# Nanobody mutations at the surface of a clostridial carbohydrate-binding protein

The nanobody (VHH) covers a mixed surface on its target, a carbohydrate-binding protein from Clostridia: a helical patch with two leucines, strands presenting a histidine and a tryptophan, and loops carrying another tryptophan and several asparagines.

Target sequence: MFDMHPGFSISPVPKRVGDKVKIKYHGLLAQSGADQVWLHTGYGKGPWEDIYDYKMKREGNEWEQTVEMKREGYFNFCFKDSADNWDNNNGLNWSYRISK

Starting nanobody: EVQLVESGGGLVQPGGSLTLSCAASGFTFPIYQMAWYRQAPGKKRELVAGIFRNGIPYYMDSVKGRFTISRDNAKNSVYLQMNSLRAEDTAVYYCAALQLRTGTPYDYWGQGTLVTVSS

Backbone model:
């Protein structure tokens, strides 16, 4: 199963710790000509914990990265470029519930 | 500490124009990405337009060509020029600033300003 959004896709939909998912991004930052896109991730329902930036690989007109679910709870993410511009889903970010 | 104060809302006829302003304080305005959102009664809050730190704007499709977002870093202000207004543009409009708190990205929101477009 995969999930499609206006600016990105995720395949498969993450469900459990250890799941590996591919995220493809073509949203606002890519459309604005970013030279490098980073996947900004964190865990938790409140303030994000274990913050990490995955450098994404350019693949044609998209950016990709594969990530592994490290913790149960909420996996959260958004995107940034090297100029500190953000695509944070209009303030909501993106989240998936992860079970052990 | 962060404050965003919107102004410029009001009652306007279809086809009319309004300029919304957002005065910001309590943060280093020029380094923040800014946006305007709106919420109509009974609807979800939605993006209207945003402006990156380097001044590049982006718009939702329904307002593209009618609305213009701009920023004035010397006045710590963001503006939304709204032209060719329609009834479906009726909403409370909110200024927002993207902020990191301990690496967590989220938007700070103003109190909102009401725009009513009525025939």

All structures and outcomes here come from a model that predicts and scores interfaces, and none has been confirmed by experiment. Numbering is sequential along each chain and follows no antibody scheme. Target residues are always labelled as such, and each variant is built on, and compared with, the best design so far.

## 1. R53H/T104D

R53 in CDR2 forms a salt bridge with target D84, while T104 in CDR3 rests against target W48 and hydrogen bonds to its backbone. The pair of mutations is predicted to be highly damaging and is dropped. The model finds no reliable pose. Histidine, shorter and mostly neutral, probably gives up the salt bridge, but either mutation could be responsible.

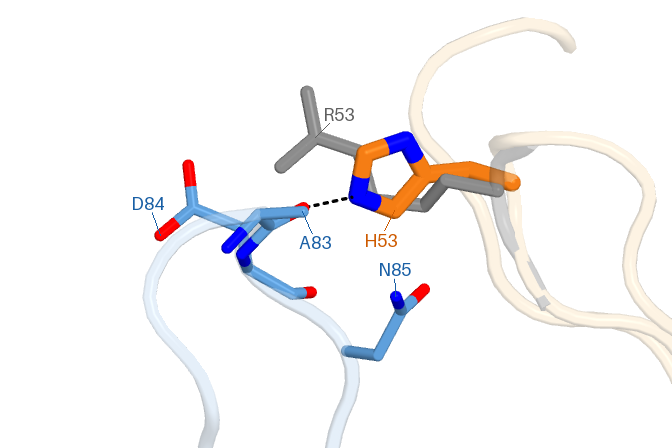
R53H beside target A83, D84 and N85, with the old side chain gray, the new one orange and target residues blue. In every panel, a dashed line is a polar contact in that particular model; the discussion ignores those that don't recur across predictions.

## 2. Y58V/L98F/G103Q

Y58 in CDR2 touches target L28. In CDR3, L98 lies against target W86 and N88, and the G103 backbone hydrogen bonds to target H40. The variant is far less likely to bind, by the model, and is set aside. Its placement is uncertain. Valine may fall short of the helix, and glutamine may restrict a backbone that needs glycine's freedom.

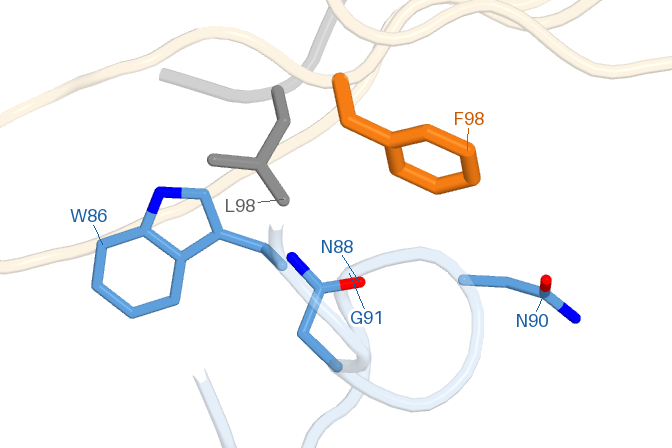
L98F with target W86, N88, N90 and G91.

## 3. Y32P/R53K/T104E

Y32 in CDR1 has no consistent target contact, R53 pairs with target D84, and T104 meets target W48. This variant outperforms the start in silico and becomes the best design so far.

P32 makes no regular contact either. K53 retains only a backbone hydrogen bond to target N85, and E104 only the packing against target W48, while P105 trades target H40 for target N88. These contacts do not explain the gain, though they suggest the salt bridge is dispensable.

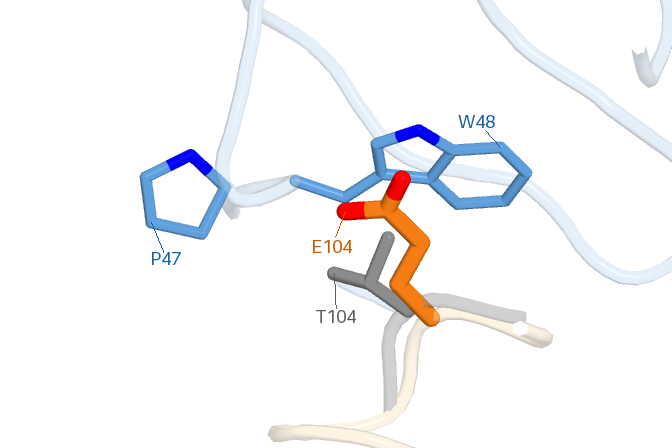
T104E next to target P47 and W48.

## 4. K53E/Y58I/D107L

K53 bonds through its backbone to target N85, and Y58 touches target L28. D107 in CDR3 hydrogen bonds to target N88 and the backbone of target G91. The variant is predicted to bind much more weakly and is not kept. No dependable pose emerges. Glutamate may be repelled by target D84, compounding the removal of the tyrosine ring and the aspartate's bonds.

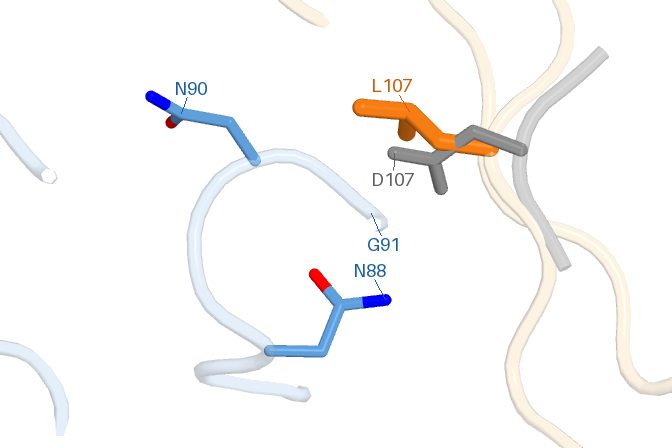
D107L with target N88, N90 and G91.

## 5. L98W/T102G/G103Y

Within CDR3, L98 contacts target W86 and N88, T102 grazes target P47, W48 and I51, and G103 bonds to target H40. The variant is far inferior by the score and is dropped.

W98 gains a hydrogen bond to target N88 but leaves target W86. G102 has no lasting contact, and Y103 exchanges the backbone bond for packing against target I51. P105 loses target W48, C78 and N88, which suggests that moving the glycine rearranges the loop.

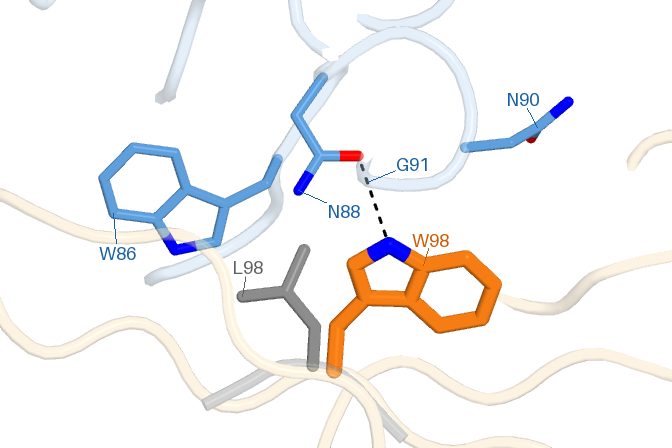
L98W among target W86, N88, N90 and G91.

## 6. F52H/Y58V/G103L

F52 in CDR2 nestles among target L28, L29, S32 and N85. Y58 also touches target L28, and G103 bonds to target H40. The combination underperforms severely in silico and is discarded. The model cannot place it with confidence. Smaller side chains at both 52 and 58 plausibly leave the helical leucines with too little nonpolar cover.

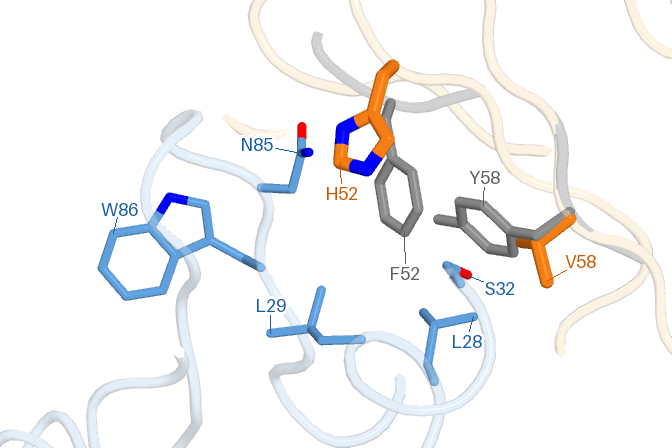
F52H/Y58V laid onto the earlier design's pose, with target L28, L29, S32, N85 and W86.

## 7. F52T/G103P/P105V

F52 covers the target helix, G103 bonds to target H40, and P105 in CDR3 sits against target W48, C78, W86 and N88. The variant is predicted to bind more weakly, so variant 3 stays.

T52 reaches only target N85, and V105 has no stable contact. P103, which lacks a backbone NH, loses the hydrogen bond and just brushes target W48. New contacts from Q33 and I56 apparently cannot offset losses in two loops.

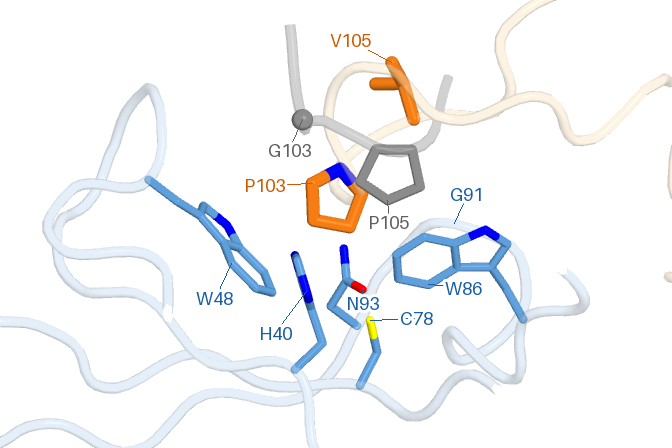
P105V/G103P with target H40, W48, C78, W86, G91 and N93, the old binder laid onto the new pose.

## 8. F52N/L100W

F52 spans the target helix and target N85, while L100 in CDR3 leans on target W86. By the model, the variant is much less likely to bind, and it is not retained. There is no trustworthy pose to inspect. Polar asparagine is probably a poor partner for leucines, and tryptophan may be too bulky at 100.

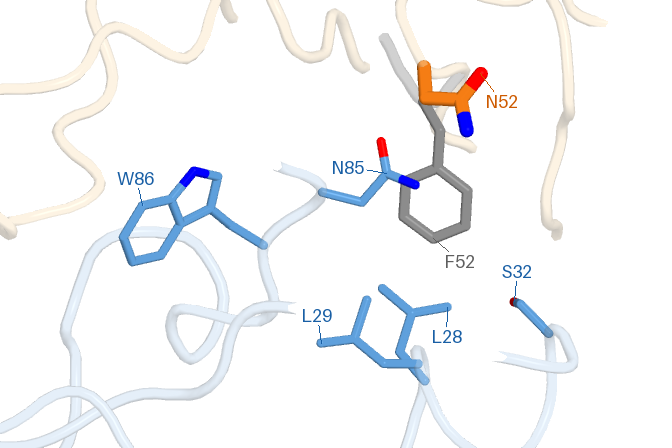
F52N laid onto the earlier design's pose, near target L28, L29, S32, N85 and W86.

## 9. T102S/E104V

T102 lightly touches target P47, W48 and I51, and E104 lies against target W48. These mutations are predicted to be advantageous, and both carry forward.

S102 grazes only target I51, and V104 keeps target W48. P105 gains a backbone hydrogen bond to target N88 but leaves target W48, and L98 loses target N88. A small resettling of CDR3 may account for the gain, with neither mutation tested alone.

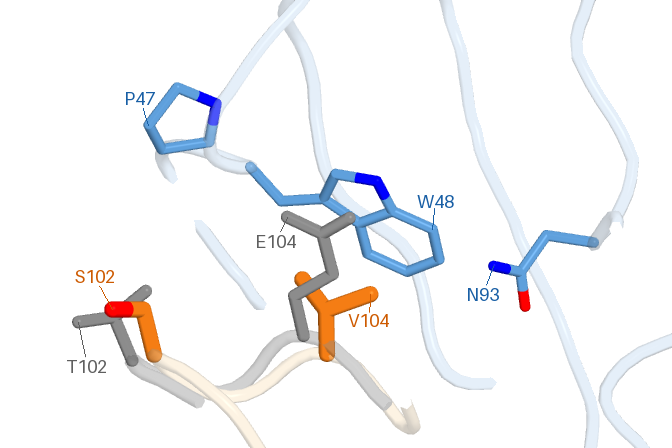
E104V/T102S with target P47, W48 and N93.

## 10. Q33L/F52Y/D107L

Q33 in CDR1 touches target W86 and hydrogen bonds to its backbone. F52 covers the helical patch, and D107 bonds to target N88 and G91. The set is predicted to be very damaging and is dropped. No convincing pose is found. Leucine side chains cannot supply those hydrogen bonds, and the added hydroxyl at 52 may crowd the helix.

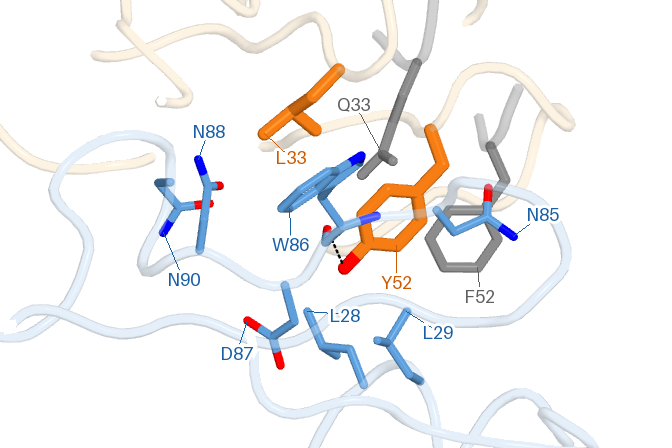
F52Y/Q33L with target residues including L28, L29, N85 and W86.

## 11. F52T/L100V/D107Q

F52 contacts the target helix and target N85, L100 meets target W86, and D107 bonds to target N88 and G91. The variant underperforms by a wide margin in silico, leaving variant 9 in place.

V100 still touches target W86, but T52 keeps only target N85, and Q107 rests on target G91 without either hydrogen bond. Uncovering the helix while losing those bonds is the likely cost.

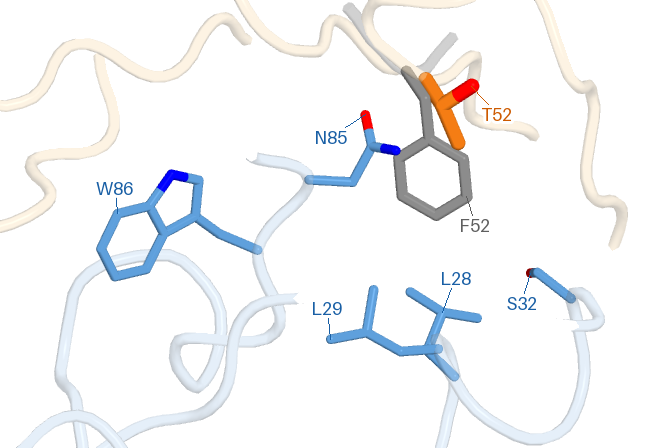
F52T facing target L28, L29, S32, N85 and W86.

## 12. K53Q/N54D/G103M

In CDR2, the K53 backbone bonds to target N85, and N54 skims target A83 and N85. G103 bonds to target H40. Binding is predicted to be far weaker, and the variant is set aside.

All these contacts survive, and M103 adds target I51, but the pose shifts. The contacts do not explain the loss; an acidic D54 near target D84 or strain at 103 might.

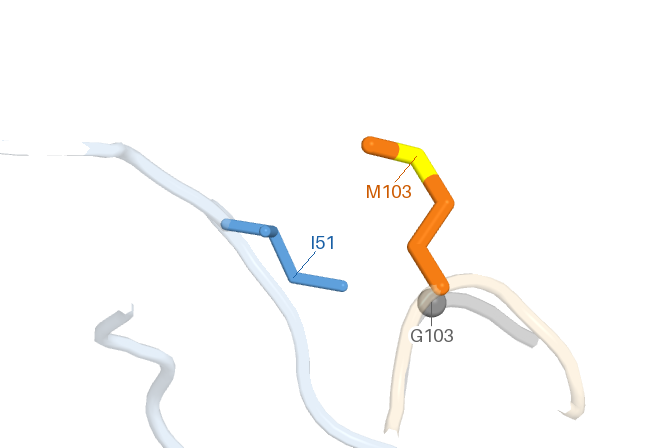
G103M beside target I51.

## 13. L98W/V104E/D107I

L98 touches target W86, V104 touches target W48, and D107 hydrogen bonds to target N88 and G91. The variant is superior by the score and becomes the best design so far.

W98 lies against target W86 and hydrogen bonds to target N88. I107 gives up the aspartate's bonds and packs against target N90 and G91, while E104 adds a bond to the backbone of target W48. Tryptophan may take over as the partner of target N88, freeing 107 to be nonpolar. L98W also appears in variant 5, so its value seems to depend on the surrounding loop.

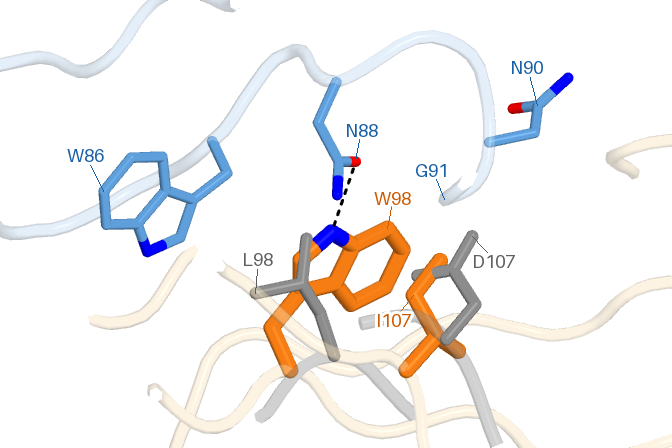
D107I/L98W with target W86, N88, N90 and G91.

## 14. K53R/E104T/I107N

K53 bonds to target N85, E104 bonds to target W48, and I107 covers target N90 and G91. The variant is less likely to bind, by the model, and is not kept.

R53 restores the salt bridge to target D84, and N107 bonds to target N88 and G91. However, N107 leaves target N90, T104 touches target W48 without a hydrogen bond, and P105 loses its bond to target N88. The new polar contacts may not repay these losses and the cost of shedding water.

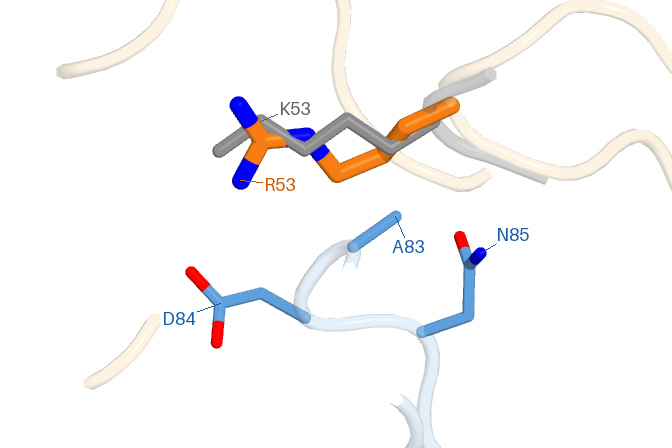
K53R near target A83, D84 and N85.

## 15. Q33V/G103L

Q33 touches target N85 and bonds to the backbone of target W86, while G103 bonds to target H40. The pair is predicted to be strongly damaging and is discarded. The model settles on no clear pose. Valine cannot reproduce glutamine's side-chain hydrogen bond, and leucine may distort CDR3, so two anchors could be weakened at once.

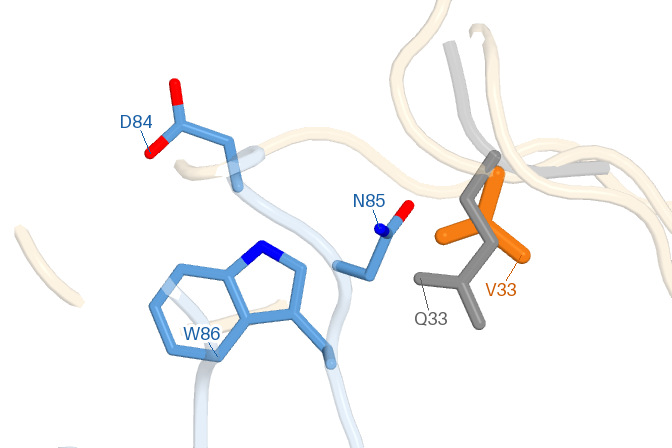
Q33V laid onto the earlier design's pose, with target D84, N85 and W86.

## 16. Q33F/W98M/E104T

Q33 hydrogen bonds to target W86, W98 to target N88, and E104 to target W48. By the score this variant is greatly inferior, and variant 13 stays.

F33 has no persistent contact, M98 keeps only its packing against target W86, and P105 shifts its backbone bond from target N88 to target N93. T104 preserves the bond to target W48 and adds target P47, so the losses at 33 and 98 are the likelier cause.

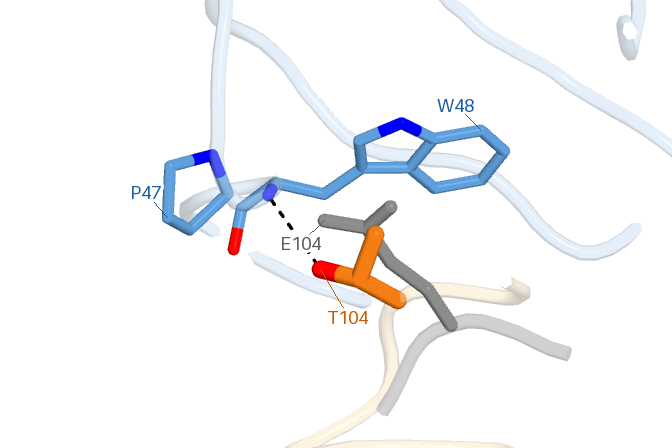
E104T alongside target P47 and W48.

## 17. K53N/L100F/P105F

K53 bonds to target N85, L100 touches target W86, and P105 fits against target C78, W86 and N88. The variant underperforms in silico and is dropped.

N53 adds hydrogen bonds to target A83 and N85. F100 extends to target H40, W48 and I51, and F105 to target N93. Yet the pose shifts: the backbone bond from 105 to target N88 disappears, W98 leaves target W86, and framework Y37 loses its bond to target N90. The larger rings probably gain contacts at the expense of the existing fit.

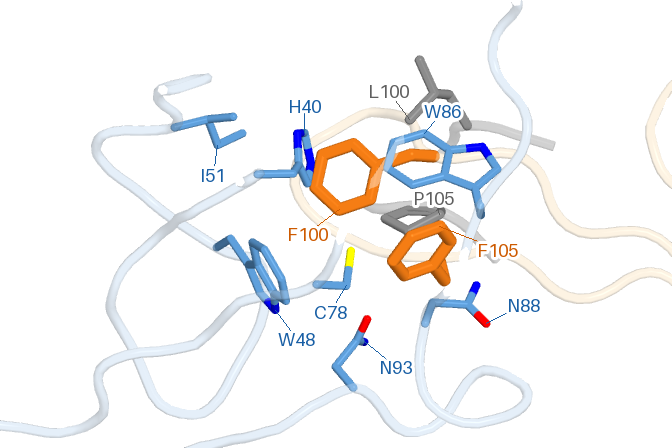
P105F/L100F with target H40, W48, I51, C78, W86, N88 and N93.

## 18. F52L/Y58G/E104R

F52 and Y58 together cover the target helix, sharing target L28, and E104 bonds to target W48. The variant is predicted to bind far more weakly and is not retained.

In a shifted pose, L52 meets target F2 and N85, and G58 grazes target M1 and F2. R104 still touches target W48 but bonds to the backbone of target G46. Removing both aromatic rings likely releases the helix.

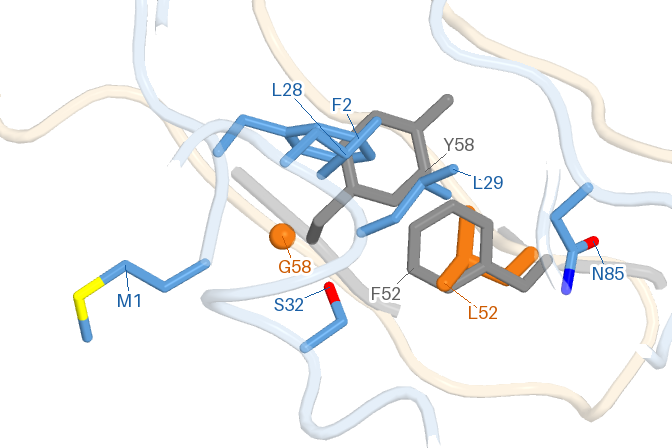
F52L/Y58G with target M1, F2, L28, L29, S32 and N85.

## What this target wants from a binder

The best design overall is variant 13, which far outperforms the start in silico and has a confidently predicted interface. It carries Y32P/R53K/L98W/T102S/T104E/D107I, accumulated through variants 3, 9 and 13.

Final nanobody: EVQLVESGGGLVQPGGSLTLSCAASGFTFPIPQMAWYRQAPGKKRELVAGIFKNGIPYYMDSVKGRFTISRDNAKNSVYLQMNSLRAEDTAVYYCAAWQLRSGEPYIYWGQGTLVTVSS

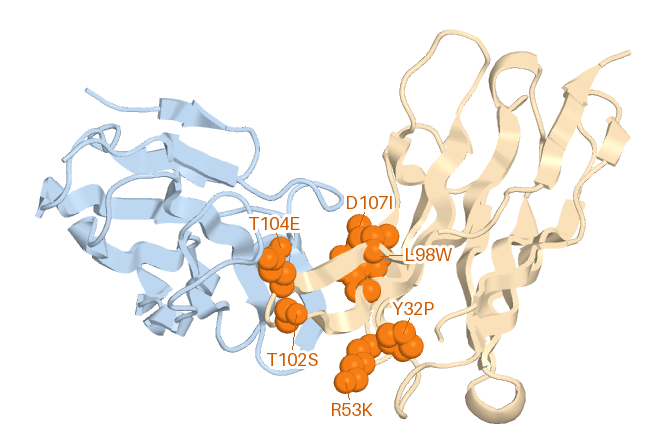
The whole final complex, with the target pale blue, the binder pale orange and side chains that differ from the start as orange spheres.

Every variant combines mutations, so preferences at single positions are inferences. The predictions favor aromatic cover for the target's helical leucines, supplied by F52 and Y58, and glutamine at 33 to bond to the backbone of target W86. The K53 backbone holds target N85, and framework Y37 holds target N90.

In CDR3, they favor compact nonpolar L100 and P105 around target W86, and glycine at 103 beside target H40. W98 and I107 appear to suit each other, one bonding to target N88 and the other covering target N90 and G91. Position 104 is more permissive, with both glutamate and valine resting against target W48 in improved designs.

The predictions argue against replacing Q33, F52, Y58 or G103, since every variant that does so falls behind. They also discourage bulky rings at 100 and 105, and adding contacts, including the salt bridge to target D84, at the expense of the fit around target W86, N88 and N90.